# Binder variants against a CDI immunity protein domain-containing protein from Thalassospira

The target is a CDI immunity protein domain-containing protein from Thalassospira, and the binder is a minibinder of 70 residues. The structures and effects described here are all computed: likely, perhaps, but unverified by any measurement.

Target sequence: MYPVEAFFNRLKHEQFMVALGNFSKGLGYNPEDMTCFFPVNTVEYEGGVEQDYKYIEFWEYSSNEEVRLGFDAFMEVLTRAAEKEMNENPDAREKIQSLVLQTRQYLEGV

Starting binder sequence: MSDFDKVKKKLPEARFILTLGLPEEEAKDLLEEVREYIKKNYGEKLTARAFPMGEKEGKPYYDLIVREKN

Co-folded model of the target and the binder:
Amino acid sequence: MYPVEAFFNRLKHEQFMVALGNFSKGLGYNPEDMTCFFPVNTVEYEGGVEQDYKYIEFWEYSSNEEVRLGFDAFMEVLTRAAEKEMNENPDAREKIQSLVLQTRQYLEGV
Amino acid sequence: MSDFDKVKKKLPEARFILTLGLPEEEAKDLLEEVREYIKKNYGEKLTARAFPMGEKEGKPYYDLIVREKN
């Protein structure tokens, strides 16, 4: 999906590691013109309507386009981006694998 | 200049992010003020949300998003 893949494709290695560390804690990441955020963690979150917040949003500021992914779809995209990153940066493989697992565990506990 | 004054200056742009990095209680207070101002001056044309983009000592810190209401 173009806006979602573009988010990850625009990240340098250092930015990917920051983004992934944030995701593992339920935090978003805003590298310039694009934002990825977790609606379940917004200030206005009202725990009683959890299904309305069980998605990850990607928003491109300049075009005002937004894409929402369910947690499984988000993890599929994240896992592909992580595999590419590990292949390009083998020394980071173990750390990346750990943070992807932590992100999955975080989302499963939402 | 206050965080609220910063928001007011940017509202005519209709679509922006402010990387304020506020702790939760300050983000809640600001969001309440911003939403009241938007309702009075922009009606139902804009929305405001605060979401965490960082942390300090294990606590989330929030940025503000304002954009057109769909």

## R67H

The first mutation was R67→H, in the binder's third strand. R67 formed salt bridges with the target's E57 and E66 and lay against W59, with the like-charged R68 close by. The variant was predicted to diminish binding sharply, so the starting design remained the template. The model gave no reliable placement for H67, so its contacts can't be read. A likely reason is charge: histidine is shorter than arginine and mostly neutral at physiological pH, making it a poor partner for two glutamates.

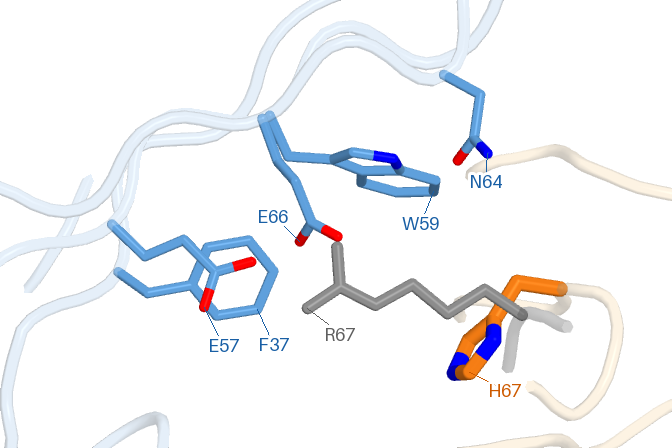
Close-up of R67H, with the old side chain in gray, the new one in orange and the target's F37, E57, W59, N64 and E66 in blue. Throughout, dashed lines are the polar contacts of just the one model drawn; the description keeps to bonds found in a majority of the models.

## R15Q + L64I

This variant joined R15→Q, in a loop, with L64→I, in strand 3. R15 rested on the target's W59, Y61 and N64, and its backbone hydrogen-bonded to Y61. L64 had no steady contact with the target. The pair underperformed the template in silico, which stayed in place. Neither new residue was positioned with confidence. Glutamine is shorter than arginine and uncharged, so it may have covered the W59 and Y61 rings less well, but the two mutations weren't tested apart.

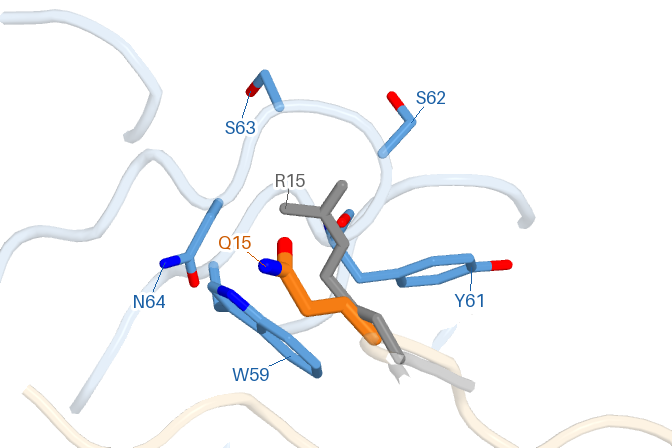
Close-up of R15Q beside the target's W59, Y61, S62, S63 and N64.

## I17V + F51Y

Two strand residues changed here: I17→V in strand 1 and F51→Y in strand 2. I17 sat against the target's W59, and F51 against F37. Together the mutations were predicted to boost binding, and the variant became the new template. V17 now touched N30, T35 and Y61 instead of W59, while Y51 kept F37 and added F38, P39 and T42. The R15 backbone hydrogen bond to Y61 was lost, and R49 no longer sat close to the like-charged R68. The wider contact made by Y51 may have helped, though the gain can't be assigned to either mutation.

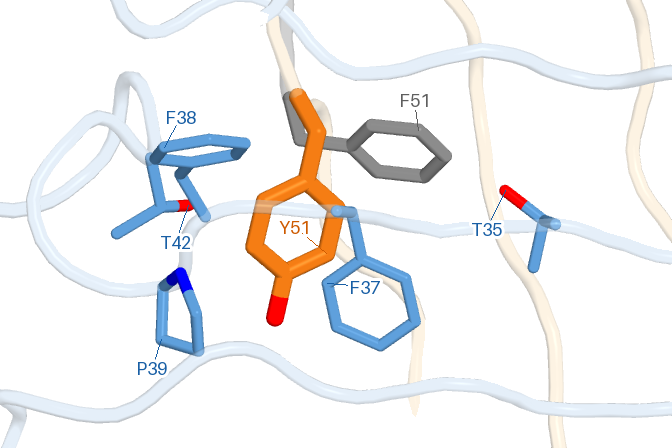
Close-up of F51Y beside the target's T35, F37, F38, P39 and T42.

## P52A + R67L

Next came P52→A in strand 2 and R67→L in strand 3. P52 touched the target's L27 and N41 and paired backbone to backbone with G28. R67 still held E57 and E66 through salt bridges and lay on W59. The variant was expected to hurt binding badly, and the template was kept. A52 retained the backbone bond to G28 and gained one to N41, but its side-chain contacts were gone. L67 still covered W59, and V17 exchanged N30 for W59. Leucine can't pair with the two glutamates, which probably accounts for part of the loss; the share due to A52 is unknown.

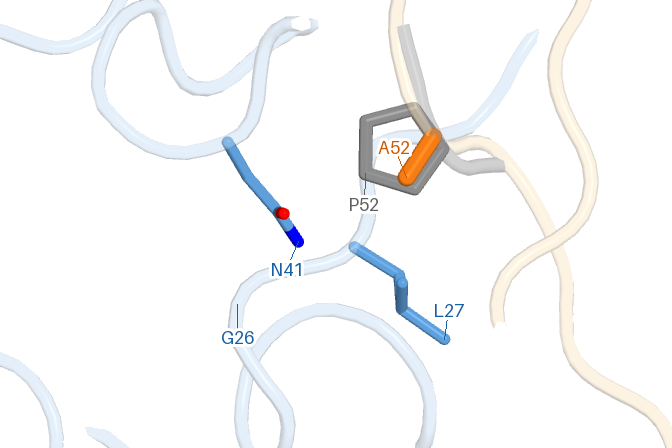
Close-up of P52A beside the target's G26, L27 and N41.

## Y62V

Y62→V was tested alone. Y62, in strand 3, lay against the target's V43. The computed result was a loss, and the template stood. V62 made no steady contact with the target, probably because valine is too small to span the same gap. There were changes further away as well: P52 lost its backbone bond to G28, M53 its backbone bond to N22, and E55 its close packing with K25, while V17 reached W59 and P52 reached T42.

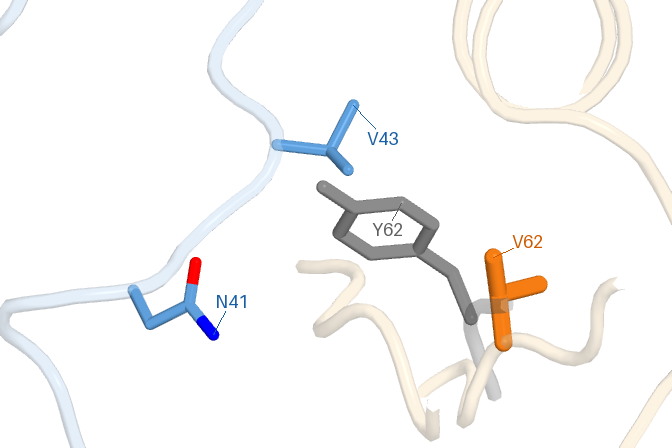
Close-up of Y62V beside the target's N41 and V43.

## V17Y + G54F

This variant placed two aromatic residues: V17→Y in strand 1 and G54→F in strand 2. V17 touched the target's N30, T35 and Y61, while G54 only grazed L27. The pair was predicted to weaken binding, and the template didn't change. Y17 kept N30 and picked up W59 but gave up T35 and Y61. F54 still did no more than brush L27, although R15 regained its backbone hydrogen bond to Y61. The added aromatic bulk seems to have bought little new contact, and the two effects can't be separated.

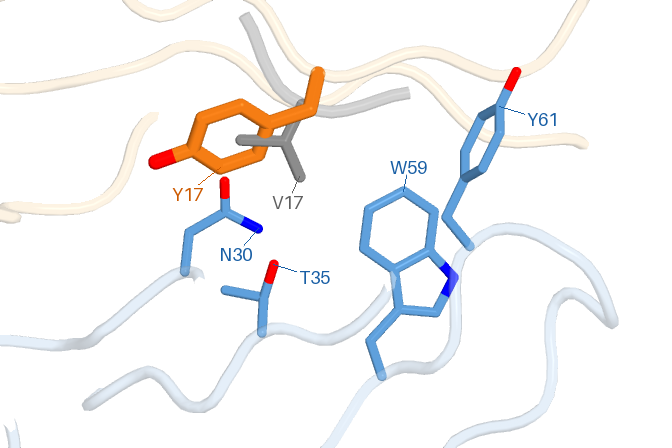
Close-up of V17Y beside the target's N30, T35, W59 and Y61.

## R67K

R67→K was a single mutation at the strand 3 residue that bridged the target's E57 and E66 and lay on W59. In silico the variant came out level with the template, which was therefore retained. K67 reproduced both salt bridges and the W59 contact. Lysine carries the same positive charge on a long, flexible chain, which plausibly explains why so little changed.

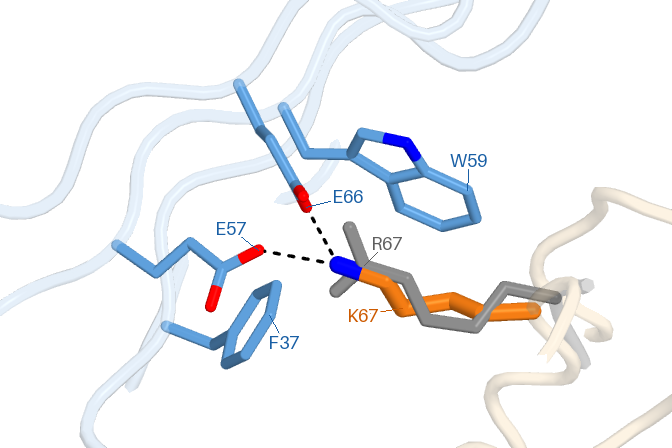
Close-up of R67K beside the target's F37, E57, W59 and E66.

## D63Q

D63→Q changed another strand 3 residue, one that hydrogen-bonded to the target's N30. A large loss was predicted, and the template carried on. Q63 kept the hydrogen bond and even lay more closely against N30, but V17 lost its contacts with N30 and Y61. That displacement may have contributed, yet the contacts don't really explain so large a drop.

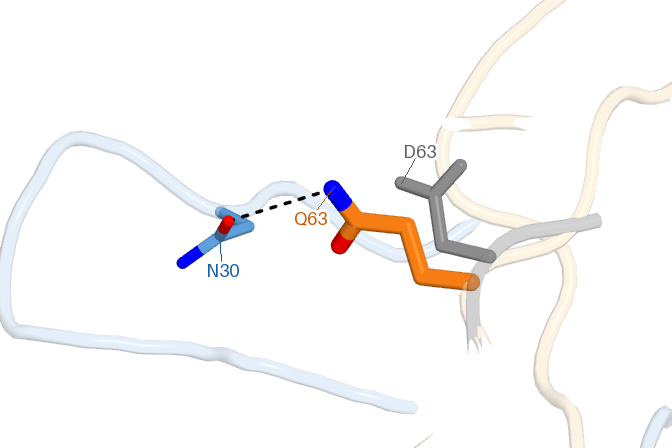
Close-up of D63Q beside the target's N30.

## T19E + D29K

Here T19→E, in a loop, was paired with D29→K, in helix 2. T19 made only a light contact with the target's N30, and D29 had no steady contact at all. The variant outperformed the template in silico and replaced it. At the interface almost nothing moved: E19 still only skimmed N30, and K29 remained without a target partner. The contacts offer no explanation for the gain, nor do they show which mutation mattered.

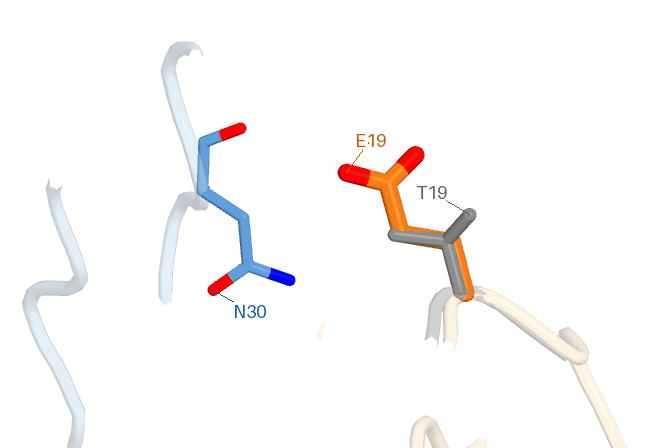
Close-up of T19E beside the target's N30.

## Y51S

Y51→S revisited strand 2, where the tyrosine lay across the target's F37, F38, P39 and T42. Despite the loss of a large side chain, the mutation was predicted to improve binding, and S51 entered the template. S51 kept F37 and T42 and added a hydrogen bond to T42. R49 now touched F37 and T42 too. In exchange, R15 left Y61, and A50 lost its backbone hydrogen bond to T42 and its contact with V43. A small, polar residue may suit this spot because it can bond to T42 while leaving room for its neighbor.

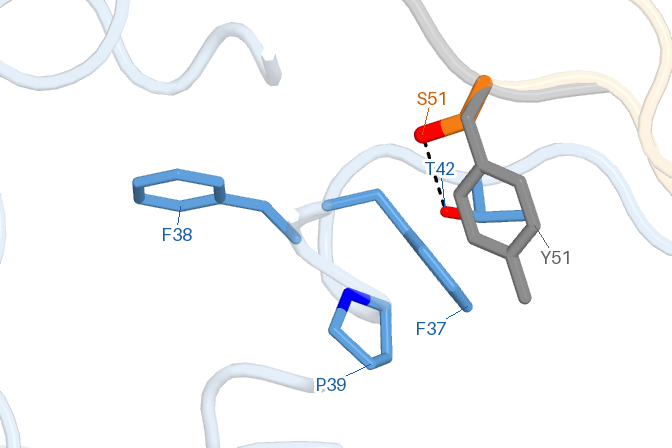
Close-up of Y51S beside the target's F37, F38, P39 and T42.

## S51Q + M53F

Both mutations, S51→Q and M53→F, fell in strand 2. S51 touched the target's F37 and T42 and hydrogen-bonded to T42. M53 lay against G28, Y29, N30 and F37, with its backbone bonded to N22. The pair was expected to hurt binding severely, and the template was unchanged. Oddly, Q51 and F53 kept every one of those contacts; elsewhere, A50 regained V43 and L31 lost it. Both new side chains are larger, so crowding is possible, but the contacts don't account for the result.

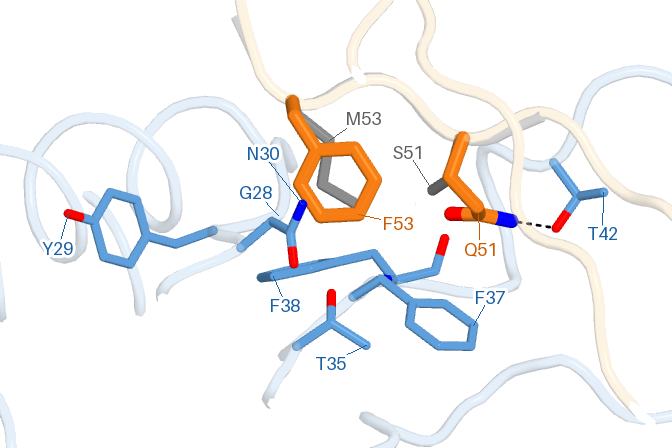
Close-up of S51Q and M53F beside the target's G28, Y29, N30, T35, F37, F38 and T42.

## V17I

V17→I restored the starting design's residue in strand 1, where V17 now touched the target's T35 and Y61. This variant fell far below the template in silico and was not carried forward. I17 turned to W59 and lost both T35 and Y61. The likely cause is size: the slightly larger side chain may not have fitted the place that valine occupied.

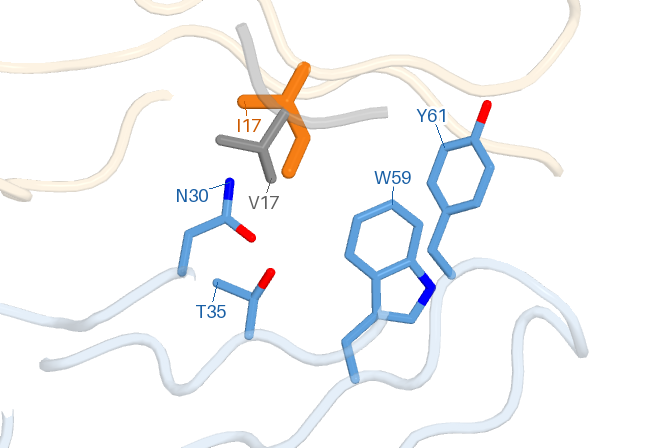
Close-up of V17I beside the target's N30, T35, W59 and Y61.

## R49F

R49→F exchanged a charged strand 2 residue for an aromatic one. R49 had been lying against the target's F37, T42 and E44. The model predicted a gain, and F49 joined the template. It held all three contacts and added Y45. Meanwhile E19 formed a hydrogen bond to N30, L31 reached E44, and R67 came close to the like-charged R68. An aromatic ring is a natural neighbor for F37 and Y45, which may be why phenylalanine did well here.

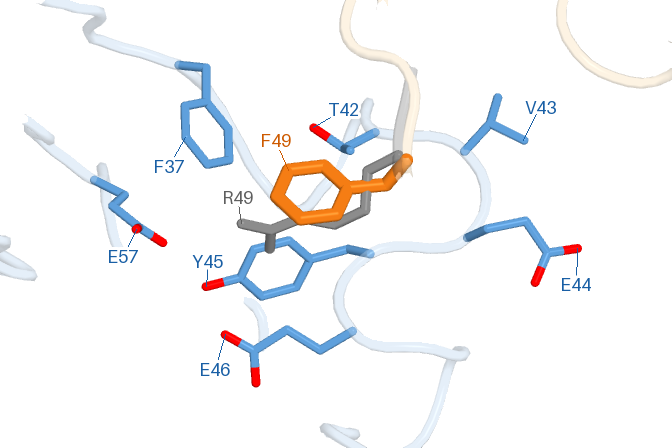
Close-up of R49F beside the target's F37, T42, V43, E44, Y45, E46 and E57.

## S51N + R67V

This variant combined S51→N in strand 2 with R67→V in strand 3. S51 touched the target's F37 and T42 and hydrogen-bonded to T42; R67 bridged E57 and E66 and covered W59. A large loss was predicted, leaving the template as it was. The model couldn't settle on a trustworthy pose, so no new contacts can be described. Valine has no charge to offer the two glutamates, a probable cause of at least some of the loss, while the part played by N51 is unknown.

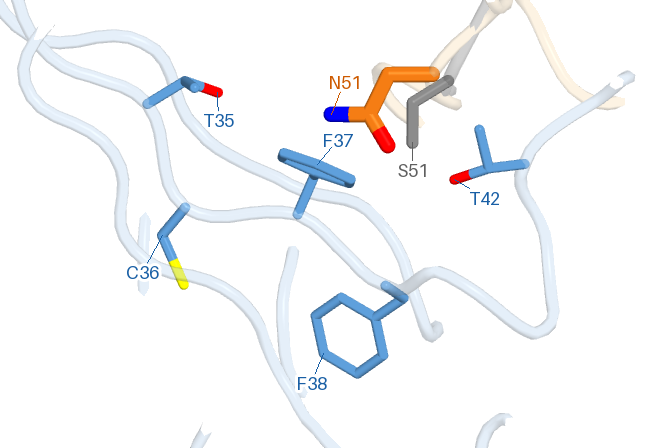
Close-up of S51N, with the variant laid onto the earlier design's pose, beside the target's T35, C36, F37, F38 and T42.

## E55K

E55→K reversed a charge in strand 2. E55 formed a salt bridge with the target's K25 and lay against both K25 and L27. The mutation was predicted to diminish binding, and E55 stayed in the template. K55 kept only L27. R35 gained a salt bridge with E44, but E19 lost its hydrogen bond to N30, and L31 and F49 both lost E44. The simplest reading is electrostatic: a lysine facing K25 replaces attraction with repulsion.

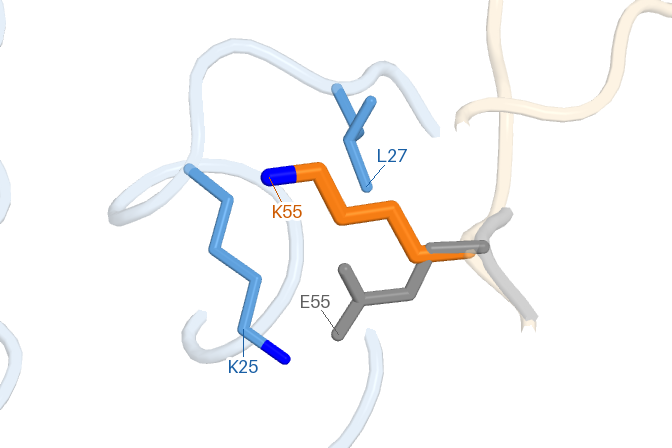
Close-up of E55K beside the target's K25 and L27.

## F49R + S51V

In strand 2, F49→R brought back the original arginine while S51→V removed a hydroxyl. F49 lay against the target's F37, T42, E44 and Y45; S51 touched F37 and T42 and hydrogen-bonded to T42. The variant underperformed the template by a wide margin in silico and was dropped. R49 gained a salt bridge with E57 but lost all four of F49's contacts. V51 kept F37 and T42 without the hydrogen bond, which a valine side chain can't make. R35 reached Y45 and A50 reached V43, while E19 lost its bond to N30 and L31 its contact with E44. Both losses at the mutated sites are plausible causes, but they can't be weighed separately.

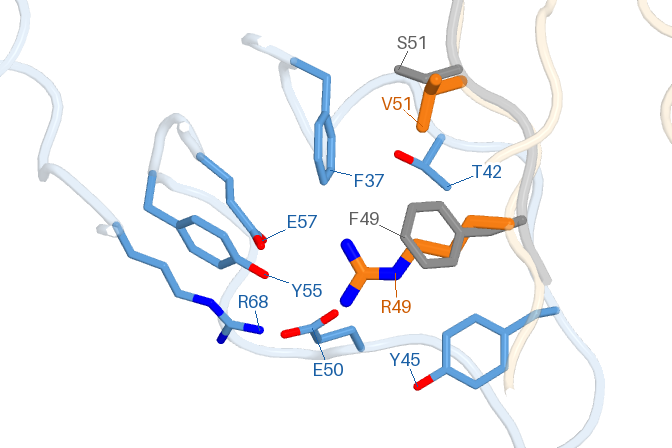
Close-up of F49R and S51V beside the target's F37, T42, Y45, E50, Y55, E57 and R68.

## V17I + K28L

V17→I returned, this time with K28→L in helix 2. V17 touched the target's T35 and Y61, and K28 lay against V43. The variant was predicted to bind about as well as the template, which was kept. I17 now touched N30, T35, W59 and Y61, L28 held V43, and R35 formed a salt bridge with E44. I17 kept T35 and Y61 this time, which may be why the earlier large loss didn't recur. Whether F49 or L28 made the difference is unresolved.

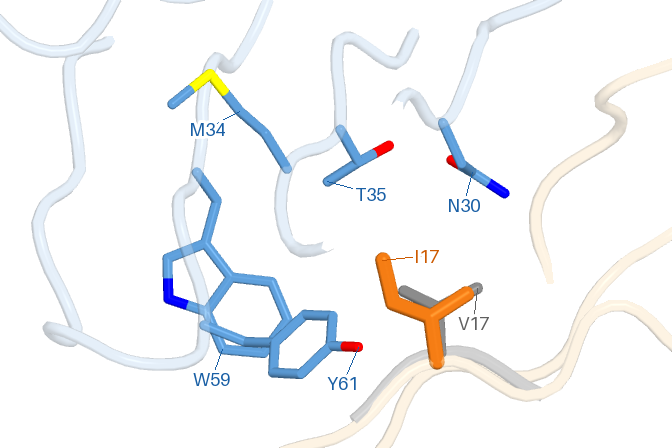
Close-up of V17I beside the target's N30, M34, T35, W59 and Y61.

## A50I + P52S

The last variant changed two more strand 2 residues, A50→I and P52→S. A50 paired backbone to backbone with the target's V43. P52 did the same with G28 and also touched L27 and N41. A large loss was predicted, and the template stood. I50 kept its backbone pairing and added side-chain contact with V43; S52 kept G28 but lost L27 and N41. Nearby, L31 lost V43, F49 lost E44 and S51 lost F37. Serine is smaller and more polar than proline, which may explain the lost L27 contact, though I50 could equally have disturbed the strand.

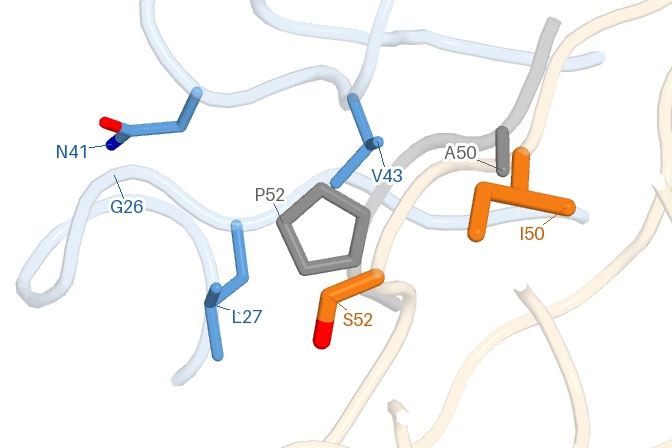
Close-up of A50I and P52S beside the target's G26, L27, N41 and V43.

## The final design

The best design was the template set by R49→F. It differs from the start by I17→V, T19→E, D29→K, R49→F and F51→S, and it is predicted to bind far better than the start.

Final binder sequence: MSDFDKVKKKLPEARFVLELGLPEEEAKKLLEEVREYIKKNYGEKLTAFASPMGEKEGKPYYDLIVREKN

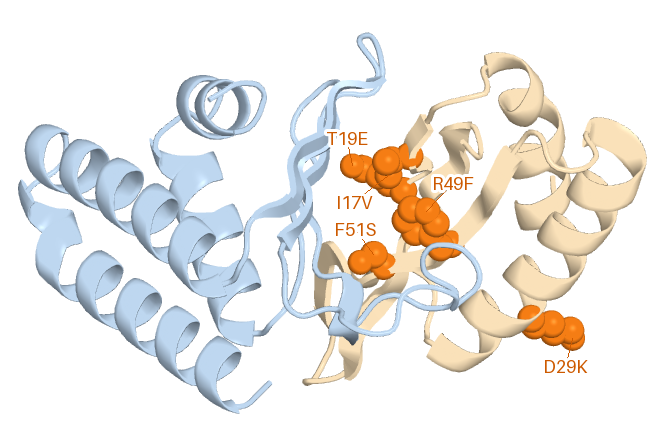
The whole final complex, with the target in pale blue, the binder in pale orange and the side chains that differ from the start as orange spheres.

## What this target wants from a binder

The predictions favor a second strand that pairs with the target's backbone near G28 and V43 and carries a different kind of side chain at each position. Position 49 favors an aromatic residue against F37, T42, E44 and Y45. Position 51 favors a small hydroxyl residue: serine improved on tyrosine, while glutamine, asparagine and valine appeared only in paired variants that fared badly. Proline at 52 looks worth keeping for L27 and N41, although both replacements were tested alongside other mutations. Position 55 needs a negative charge opposite K25.

In strand 3, position 67 calls for a long, positively charged side chain to meet E57 and E66 across W59. Lysine matched arginine there, whereas histidine alone, and leucine or valine in pairs, went with large predicted losses. Y62 is favored for its reach to V43, and D63 for reasons its hydrogen bond to N30 doesn't fully explain.

Position 17 depends on context. Valine is the safer choice, but isoleucine was very costly in one template and neutral in another alongside K28→L. The T19→E and D29→K pair helped for reasons the contacts don't reveal.

What to avoid, then, is a positive charge facing K25, a neutral residue facing E57 and E66, and a side chain at 62 too short to reach V43. Keeping a contact is also no guarantee: D63→Q, and S51→Q with M53→F, preserved the contacts at the mutated positions and were still predicted to bind much less well.